Client: What surface does this minibinder cover on its target, a DUF1330 domain-containing protein from Betaproteobacteria?

Target: MLETTGVLVMGQVTVHDEALWARYRQQVPATLAPWQGRVLARGTLGPALCGQPQGEQGVILHFPSQAHAEGWYGSPAYQALLPLRQAAADMSLMLMHSNT

Starting binder: SDEEEAKRLAEQIILIIRALINWVKNKIEEIIQGVREGKLSPEEVKRKIKTIILGIKFSIGYIEELVQKLIETLEKIIKEK

Co-folded model of the target and the binder:
Amino acid sequence: MLETTGVLVMGQVTVHDEALWARYRQQVPATLAPWQGRVLARGTLGPALCGQPQGEQGVILHFPSQAHAEGWYGSPAYQALLPLRQAAADMSLMLMHSNT
Amino acid sequence: SDEEEAKRLAEQIILIIRALINWVKNKIEEIIQGVREGKLSPEEVKRKIKTIILGIKFSIGYIEELVQKLIETLEKIIKEK
Repeated sequence: MLETTGVLVMGQVTVHDEALWARYRQQVPATLAPWQGRVLARGTLGPALCGQPQGEQGVILHFPSQAHAEGWYGSPAYQALLPLRQAAADMSLMLMHSNT
Repeated sequence: SDEEEAKRLAEQIILIIRALINWVKNKIEEIIQGVREGKLSPEEVKRKIKTIILGIKFSIGYIEELVQKLIETLEKIIKEK
């Protein structure tokens, strides 16, 4: 189901240490809830249909607004996880705004 | 093997410590730059410092978990000798 309002956060990830990555992932849901963030999808990126993928795994989050997404990313609870995330993986995250 | 597990745990501990040091350094640099540019209130600086402390505490907690696992693994190796 595609959300037509709010903002998406899209991530591509290359994991270097699976155990540290799993620990990071276990902690993330609690950081999302105060900001009304939801995981829409996550999974392994398959072969490119066109273009060049920037990772091996993908995640898509939804937030009601850009302010919610930015508040989540900058929150003390999420920021505290960054040393673990950085030890575990290379990640890009980007916002995609609804045009409607 | 237990020896391979001990090496893996030690490498994980080192990875987190290095990532923590880099993260703290970058956060402090961001705070200093924001102060120089007049973009941060005293309250914002305090909140950012509290976030750094929280990240340090979380990372130390996980390092302690890994160290405990390493101790247990080394004890198995010693008992097998």

Consultant: Its two helices cover a mostly helical patch, with a nonpolar stretch around target Pro76, Ala80, Pro83 and Leu84, and charges at target Asp17 and Arg23. All structures and binding effects here are computed, and only experiments could confirm them. Each mutant is compared with the parent sequence, the best design so far.

Client: What about Ala19→Gly + Phe58→His + Glu65→Lys in the binder?

Consultant: Ala19 touches target Pro83, Gln86 and Ala87; Phe58 meets target Gln27, Leu81 and Leu84; Glu65 forms a salt bridge with target Arg23. The mutant ranks far worse, with no reliable placement. Charge reversal, a more flexible helix and lost nonpolar packing could each contribute.

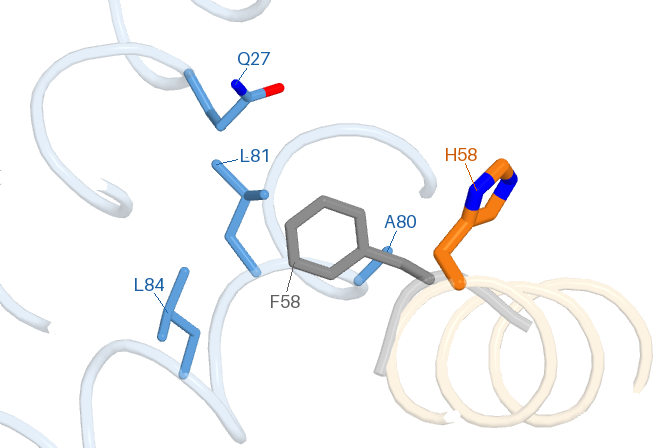
Phe58→His overlaid on the parent pose near target Gln27, Leu81 and Leu84, with the old side chain gray, the new orange and target residues blue. In every panel, a dashed line is a polar contact in that particular model; the discussion ignores those that don't recur across predictions.

Client: And Thr51→Met + Glu65→Trp?

Consultant: Thr51 rests against target Pro76 and Gln79, while Glu65 pairs with target Arg23. The calculation strongly disfavors this mutant and leaves its position uncertain. Tryptophan cannot keep the salt bridge, and methionine may crowd its neighbors.

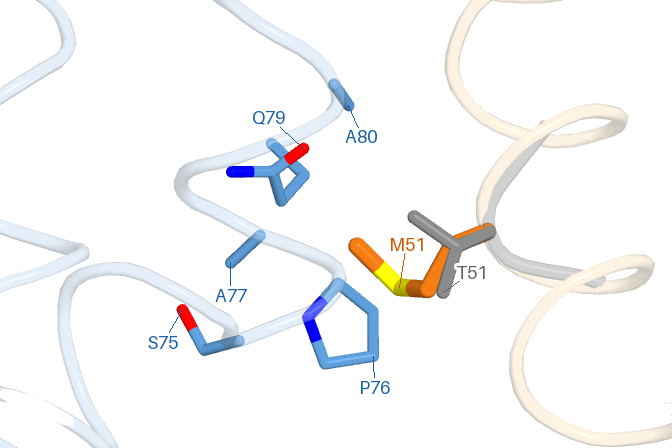
Thr51→Met overlaid on the parent pose near target Pro76 and Gln79.

Client: How does Leu15→Arg + Ile16→Leu fare?

Consultant: On the first helix, Leu15 grazes target Asp17 and Ala87, and Ile16 contacts target Leu20. This pair ranks better and becomes the parent sequence. Arg15 makes a salt bridge with target Asp17, while Leu16 settles against target Pro83 and Leu84. Charge pairing, nonpolar fit or both may explain the gain.

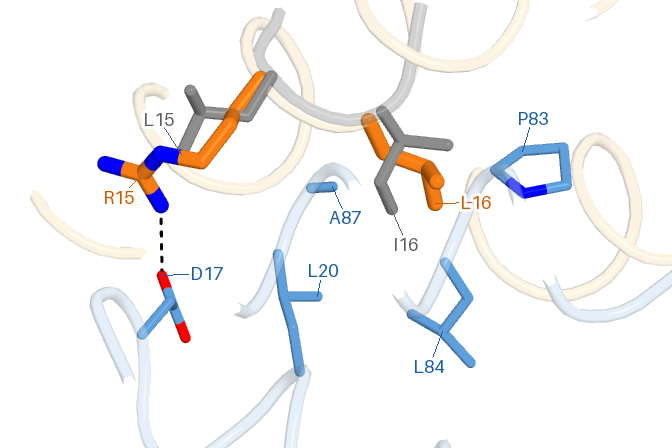
Leu15→Arg + Ile16→Leu with target Asp17, Leu20, Pro83 and Leu84.

Client: What of Leu20→Phe + Glu65→Asp?

Consultant: Binder Leu20 lies against target Pro83, and Glu65 reaches target Arg23. The result scores far below the parent. Both contacts survive, but binder Leu16 and Ala19 lose target Pro83, and binder Lys69 nears the similarly charged target Arg23. The larger ring or shorter acid may shift the binder.

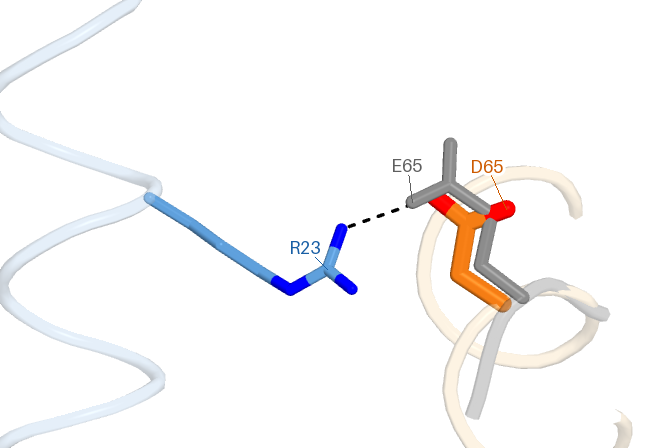
Glu65→Asp beside target Arg23.

Client: And Gln12→Tyr + Leu20→Val + Leu66→Met?

Consultant: Gln12 hydrogen-bonds to target Asp17 and touches target Leu20, which Leu66 brushes; binder Leu20 contacts target Pro83. This mutant ranks far worse. Tyr12 keeps the hydrogen bond, but Val20 hardly reaches the proline, Met66 has no lasting contact, and binder Arg15 loses its salt bridge. Tyrosine may displace that arginine, and valine may be too short.

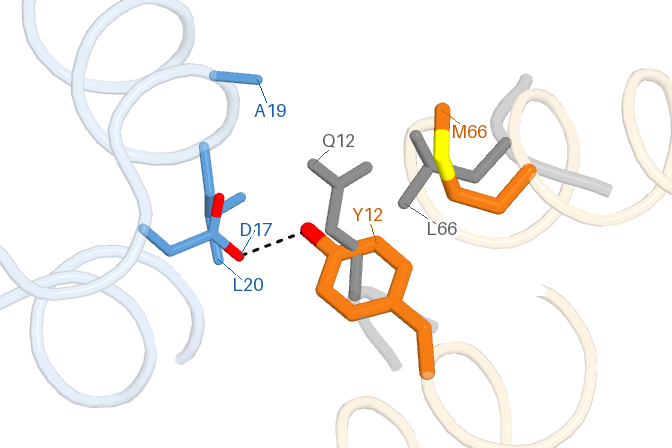
Gln12→Tyr + Leu66→Met with target Asp17, Ala19 and Leu20.

Client: What happens with Phe58→Leu + Gln68→Glu + Lys81→Gln?

Consultant: Only Phe58 steadily touches the target, at Gln27, Leu81 and Leu84. The ranking is about unchanged, so the parent stays. Leu58 contacts target Ala80 instead, suggesting that another nonpolar side chain can serve here.

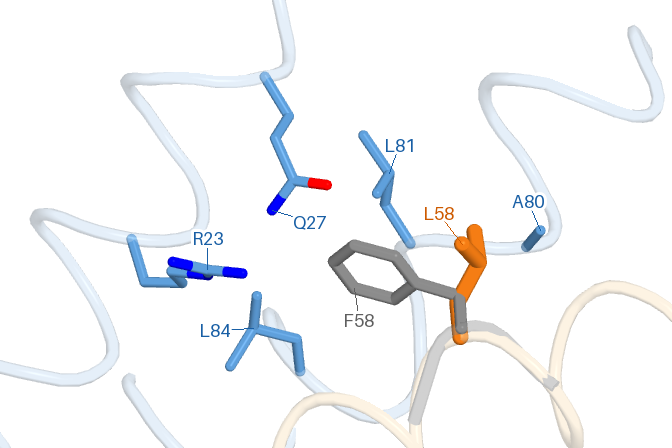
Phe58→Leu among target Gln27, Ala80, Leu81 and Leu84.

Client: And Ser59→Asn alone?

Consultant: Ser59, on the second helix, just skims target Pro83. The calculation favors the swap, and it joins the parent sequence. Asn59 rests on that proline and hydrogen-bonds to the backbone of target Ala80. Its longer amide side chain probably spans a gap that serine cannot.

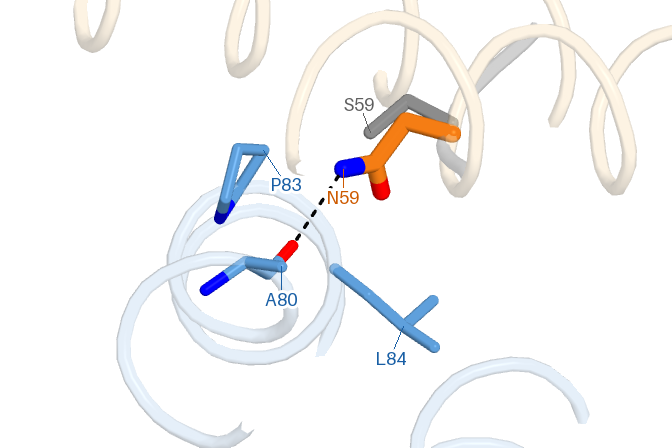
Ser59→Asn with target Ala80, Pro83 and Leu84.

Client: How about Leu16→Ser + Leu20→Lys?

Consultant: In this parent, Leu16 meets target Leu84 and Ala87, and binder Leu20 meets target Pro83. The mutant scores far below it, and no dependable complex emerges. Polar side chains probably make poor cover for this greasy surface.

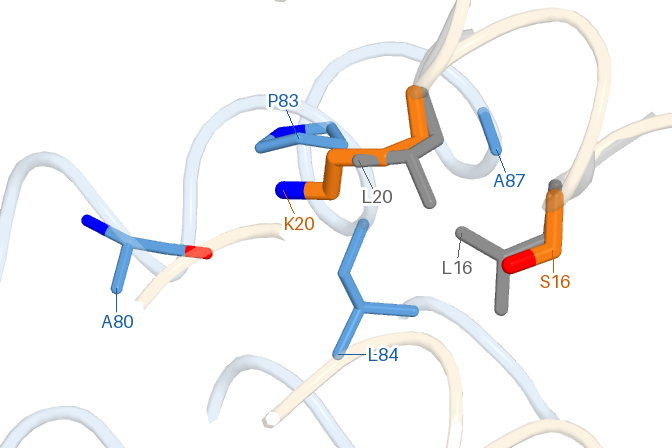
Leu16→Ser + Leu20→Lys overlaid on the parent pose near target Pro83, Leu84 and Ala87.

Client: What does Trp23→Phe do?

Consultant: Trp23 lies across target Gln79, Leu82 and Pro83. The mutant ranks about level and is not kept. Phenylalanine reaches the same residues, so the smaller ring seems sufficient.

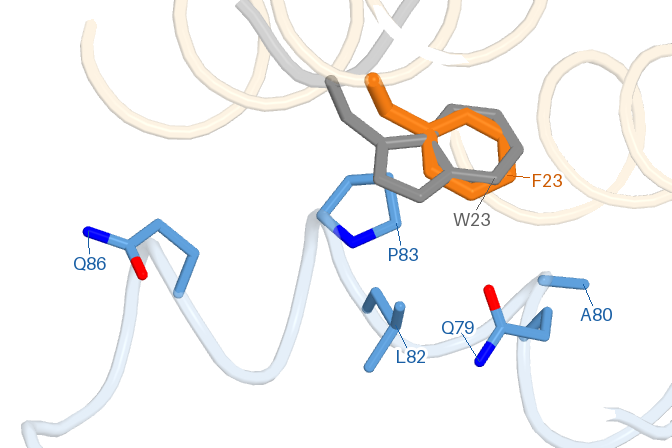
Trp23→Phe against target Gln79, Leu82 and Pro83.

Client: And Gly55→Ala?

Consultant: Gly55 scarcely contacts target Ala80. The swap scores about the same, leaving the parent in place. The new methyl group meets that alanine, while binder Arg15 loses some packing with target Asp17, perhaps an even trade.

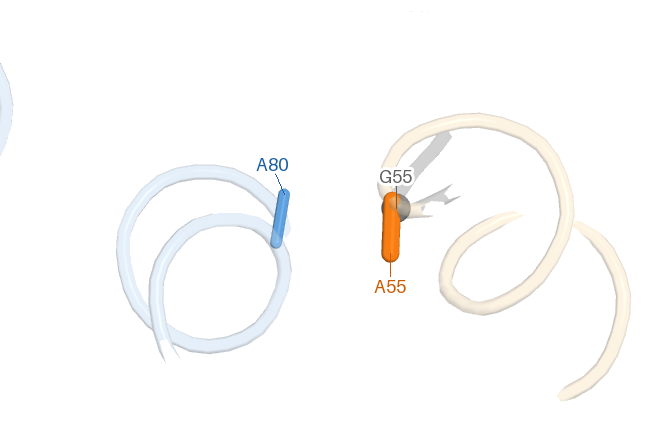
Gly55→Ala opposite target Ala80.

Client: What about Lys27→Arg?

Consultant: Lys27 donates a hydrogen bond to target Gln79. The calculation has no clear preference, so lysine stays. Arg27 finds no steady partner, which suggests that the bond contributes little.

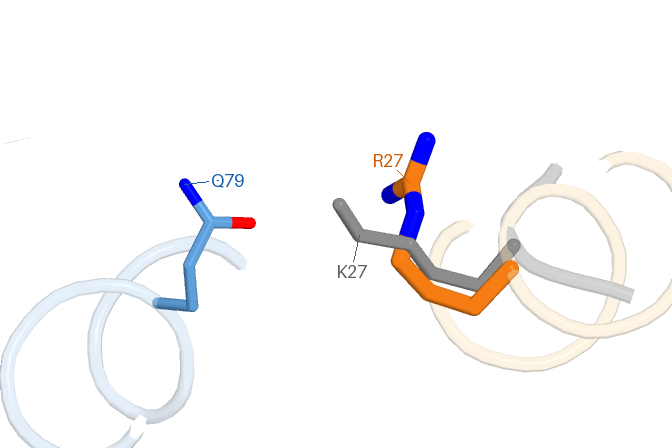
Lys27→Arg near target Gln79.

Client: And Lys27→Asn + Leu54→Met + Asn59→Ile?

Consultant: Lys27 bonds to target Gln79, Leu54 touches target Pro76 and Ala80, and Asn59 engages target Pro83 and the Ala80 backbone. This combination ranks worse. Asn27 loses contact, Met54 keeps both partners, and Ile59 lies against target Pro83 and Leu84 without the hydrogen bond. Losing that backbone bond is a plausible cause, though it is not isolated.

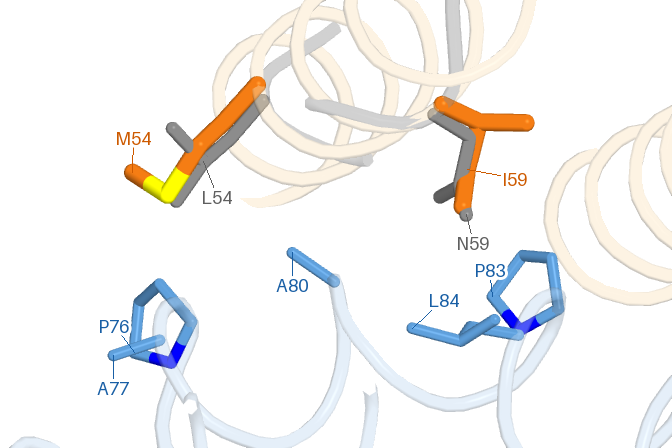
Leu54→Met + Asn59→Ile with target Pro76, Ala80, Pro83 and Leu84.

Client: How does Leu20→Ile + Leu54→Val + Gly55→Trp compare?

Consultant: Binder Leu20 contacts target Pro83, Leu54 spans target Pro76 and Ala80, and Gly55 grazes that alanine. The mutant is heavily disfavored, with no convincing docked arrangement. Tryptophan may not fit where glycine sits, and beta-branched isoleucine and valine suit helices less well than leucine.

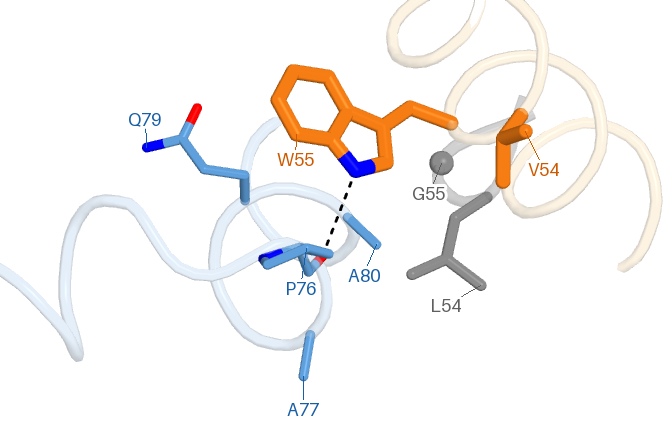
Leu54→Val + Gly55→Trp overlaid on the parent pose near target Pro76 and Ala80.

Client: And Arg15→Leu + Trp23→Tyr + Ile78→Lys?

Consultant: Arg15 pairs with target Asp17 and touches target Ala87; Trp23 covers target Gln79, Leu82 and Pro83; Ile78 has no stable contact. The mutant scores below the parent. Leu15 retains only the alanine, Tyr23 hydrogen-bonds to the glutamine's backbone while keeping the other two partners, and Lys78 stays unengaged. The missing salt bridge is the likeliest explanation.

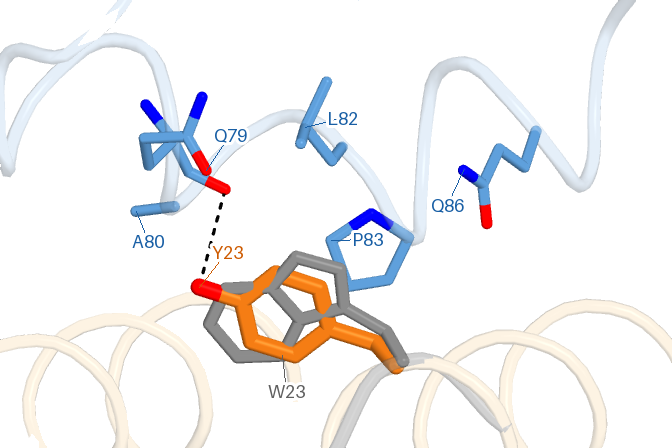
Trp23→Tyr with target Gln79, Leu82 and Pro83.

Client: What about Gln12→Ser + Trp23→Phe + Gly55→Ala?

Consultant: Gln12 contacts target Asp17 and Leu20, Trp23 covers target Gln79, Leu82 and Pro83, and Gly55 brushes target Ala80. Together the swaps rank better, and all are carried forward. Ser12 keeps the hydrogen bond to the aspartate, Phe23 covers target Leu82 and Pro83, and Ala55 meets target Ala80. Binder Arg47 and Lys50 also gain contact with target Pro76. The latter two swaps are each neutral alone, so the gain may come from serine or from the combination.

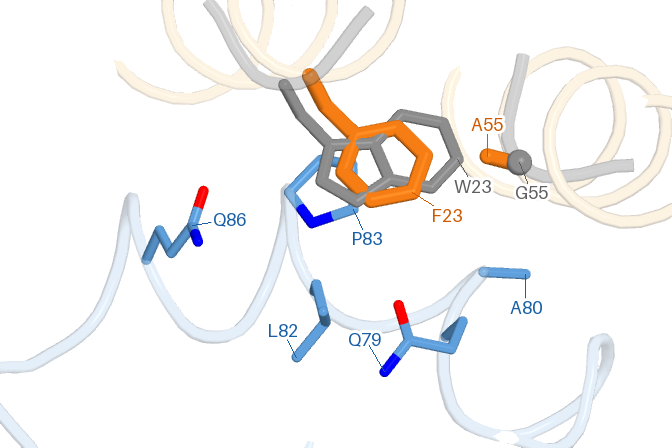
Trp23→Phe + Gly55→Ala with target Ala80, Leu82 and Pro83.

Client: And Leu16→Tyr + Tyr62→Lys?

Consultant: Leu16 sits on target Pro83 and Leu84, and Tyr62 on target Leu20, Arg23 and Leu84. The calculation disfavors this pair. Tyr16 keeps both contacts and adds target Leu20, but Lys62 merely grazes target Gln27. Replacing a broad ring with a positive charge near target Arg23 is probably costly, though the other swap may contribute.

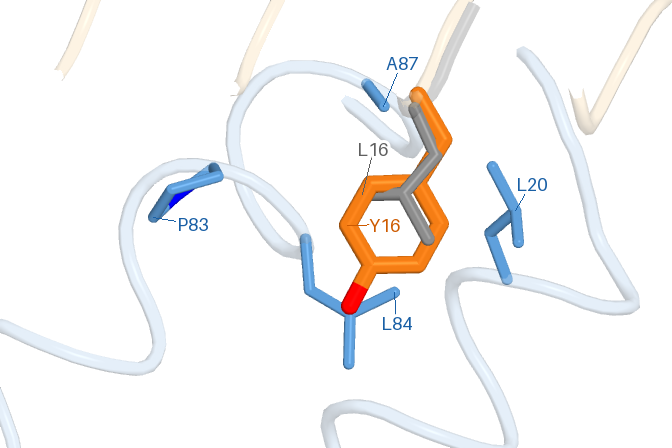
Leu16→Tyr among target Leu20, Pro83, Leu84 and Ala87.

Client: Which design is best overall?

Consultant: The one carrying Gln12→Ser + Leu15→Arg + Ile16→Leu + Trp23→Phe + Gly55→Ala + Ser59→Asn. It ranks far better than the start, with a confidently predicted interface.

Final binder: SDEEEAKRLAESIIRLIRALINFVKNKIEEIIQGVREGKLSPEEVKRKIKTIILAIKFNIGYIEELVQKLIETLEKIIKEK

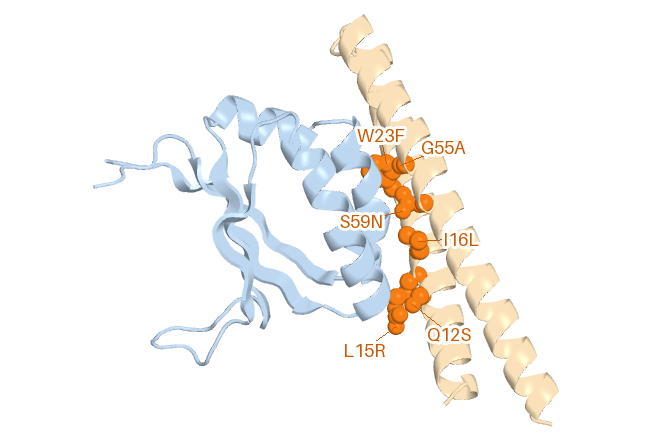
The final complex, with the target pale blue, the binder pale orange and side chains that differ from the start as orange spheres.

Client: So what does this target want from a binder?

Consultant: The predictions favor nonpolar cover around target Pro83 and Leu84, supplied by binder Leu16, Ala19, Leu20 and Tyr62, an aromatic ring at 23, and phenylalanine or leucine at 58. Facing target Ala80, they favor a small residue at binder position 55 and asparagine at 59 to reach the backbone. At the charged end, they prefer binder Ser12 and Arg15 beside target Asp17, and binder Glu65 opposite target Arg23.

They disfavor mutants that put serine and lysine at binder positions 16 and 20, bulk at 55 or lysine at 62, or that remove either salt bridge. Every mutant altering binder Leu20 or Glu65 ranks far worse, even with conservative replacements. These cautions all come from combined swaps, so each position's share remains an inference.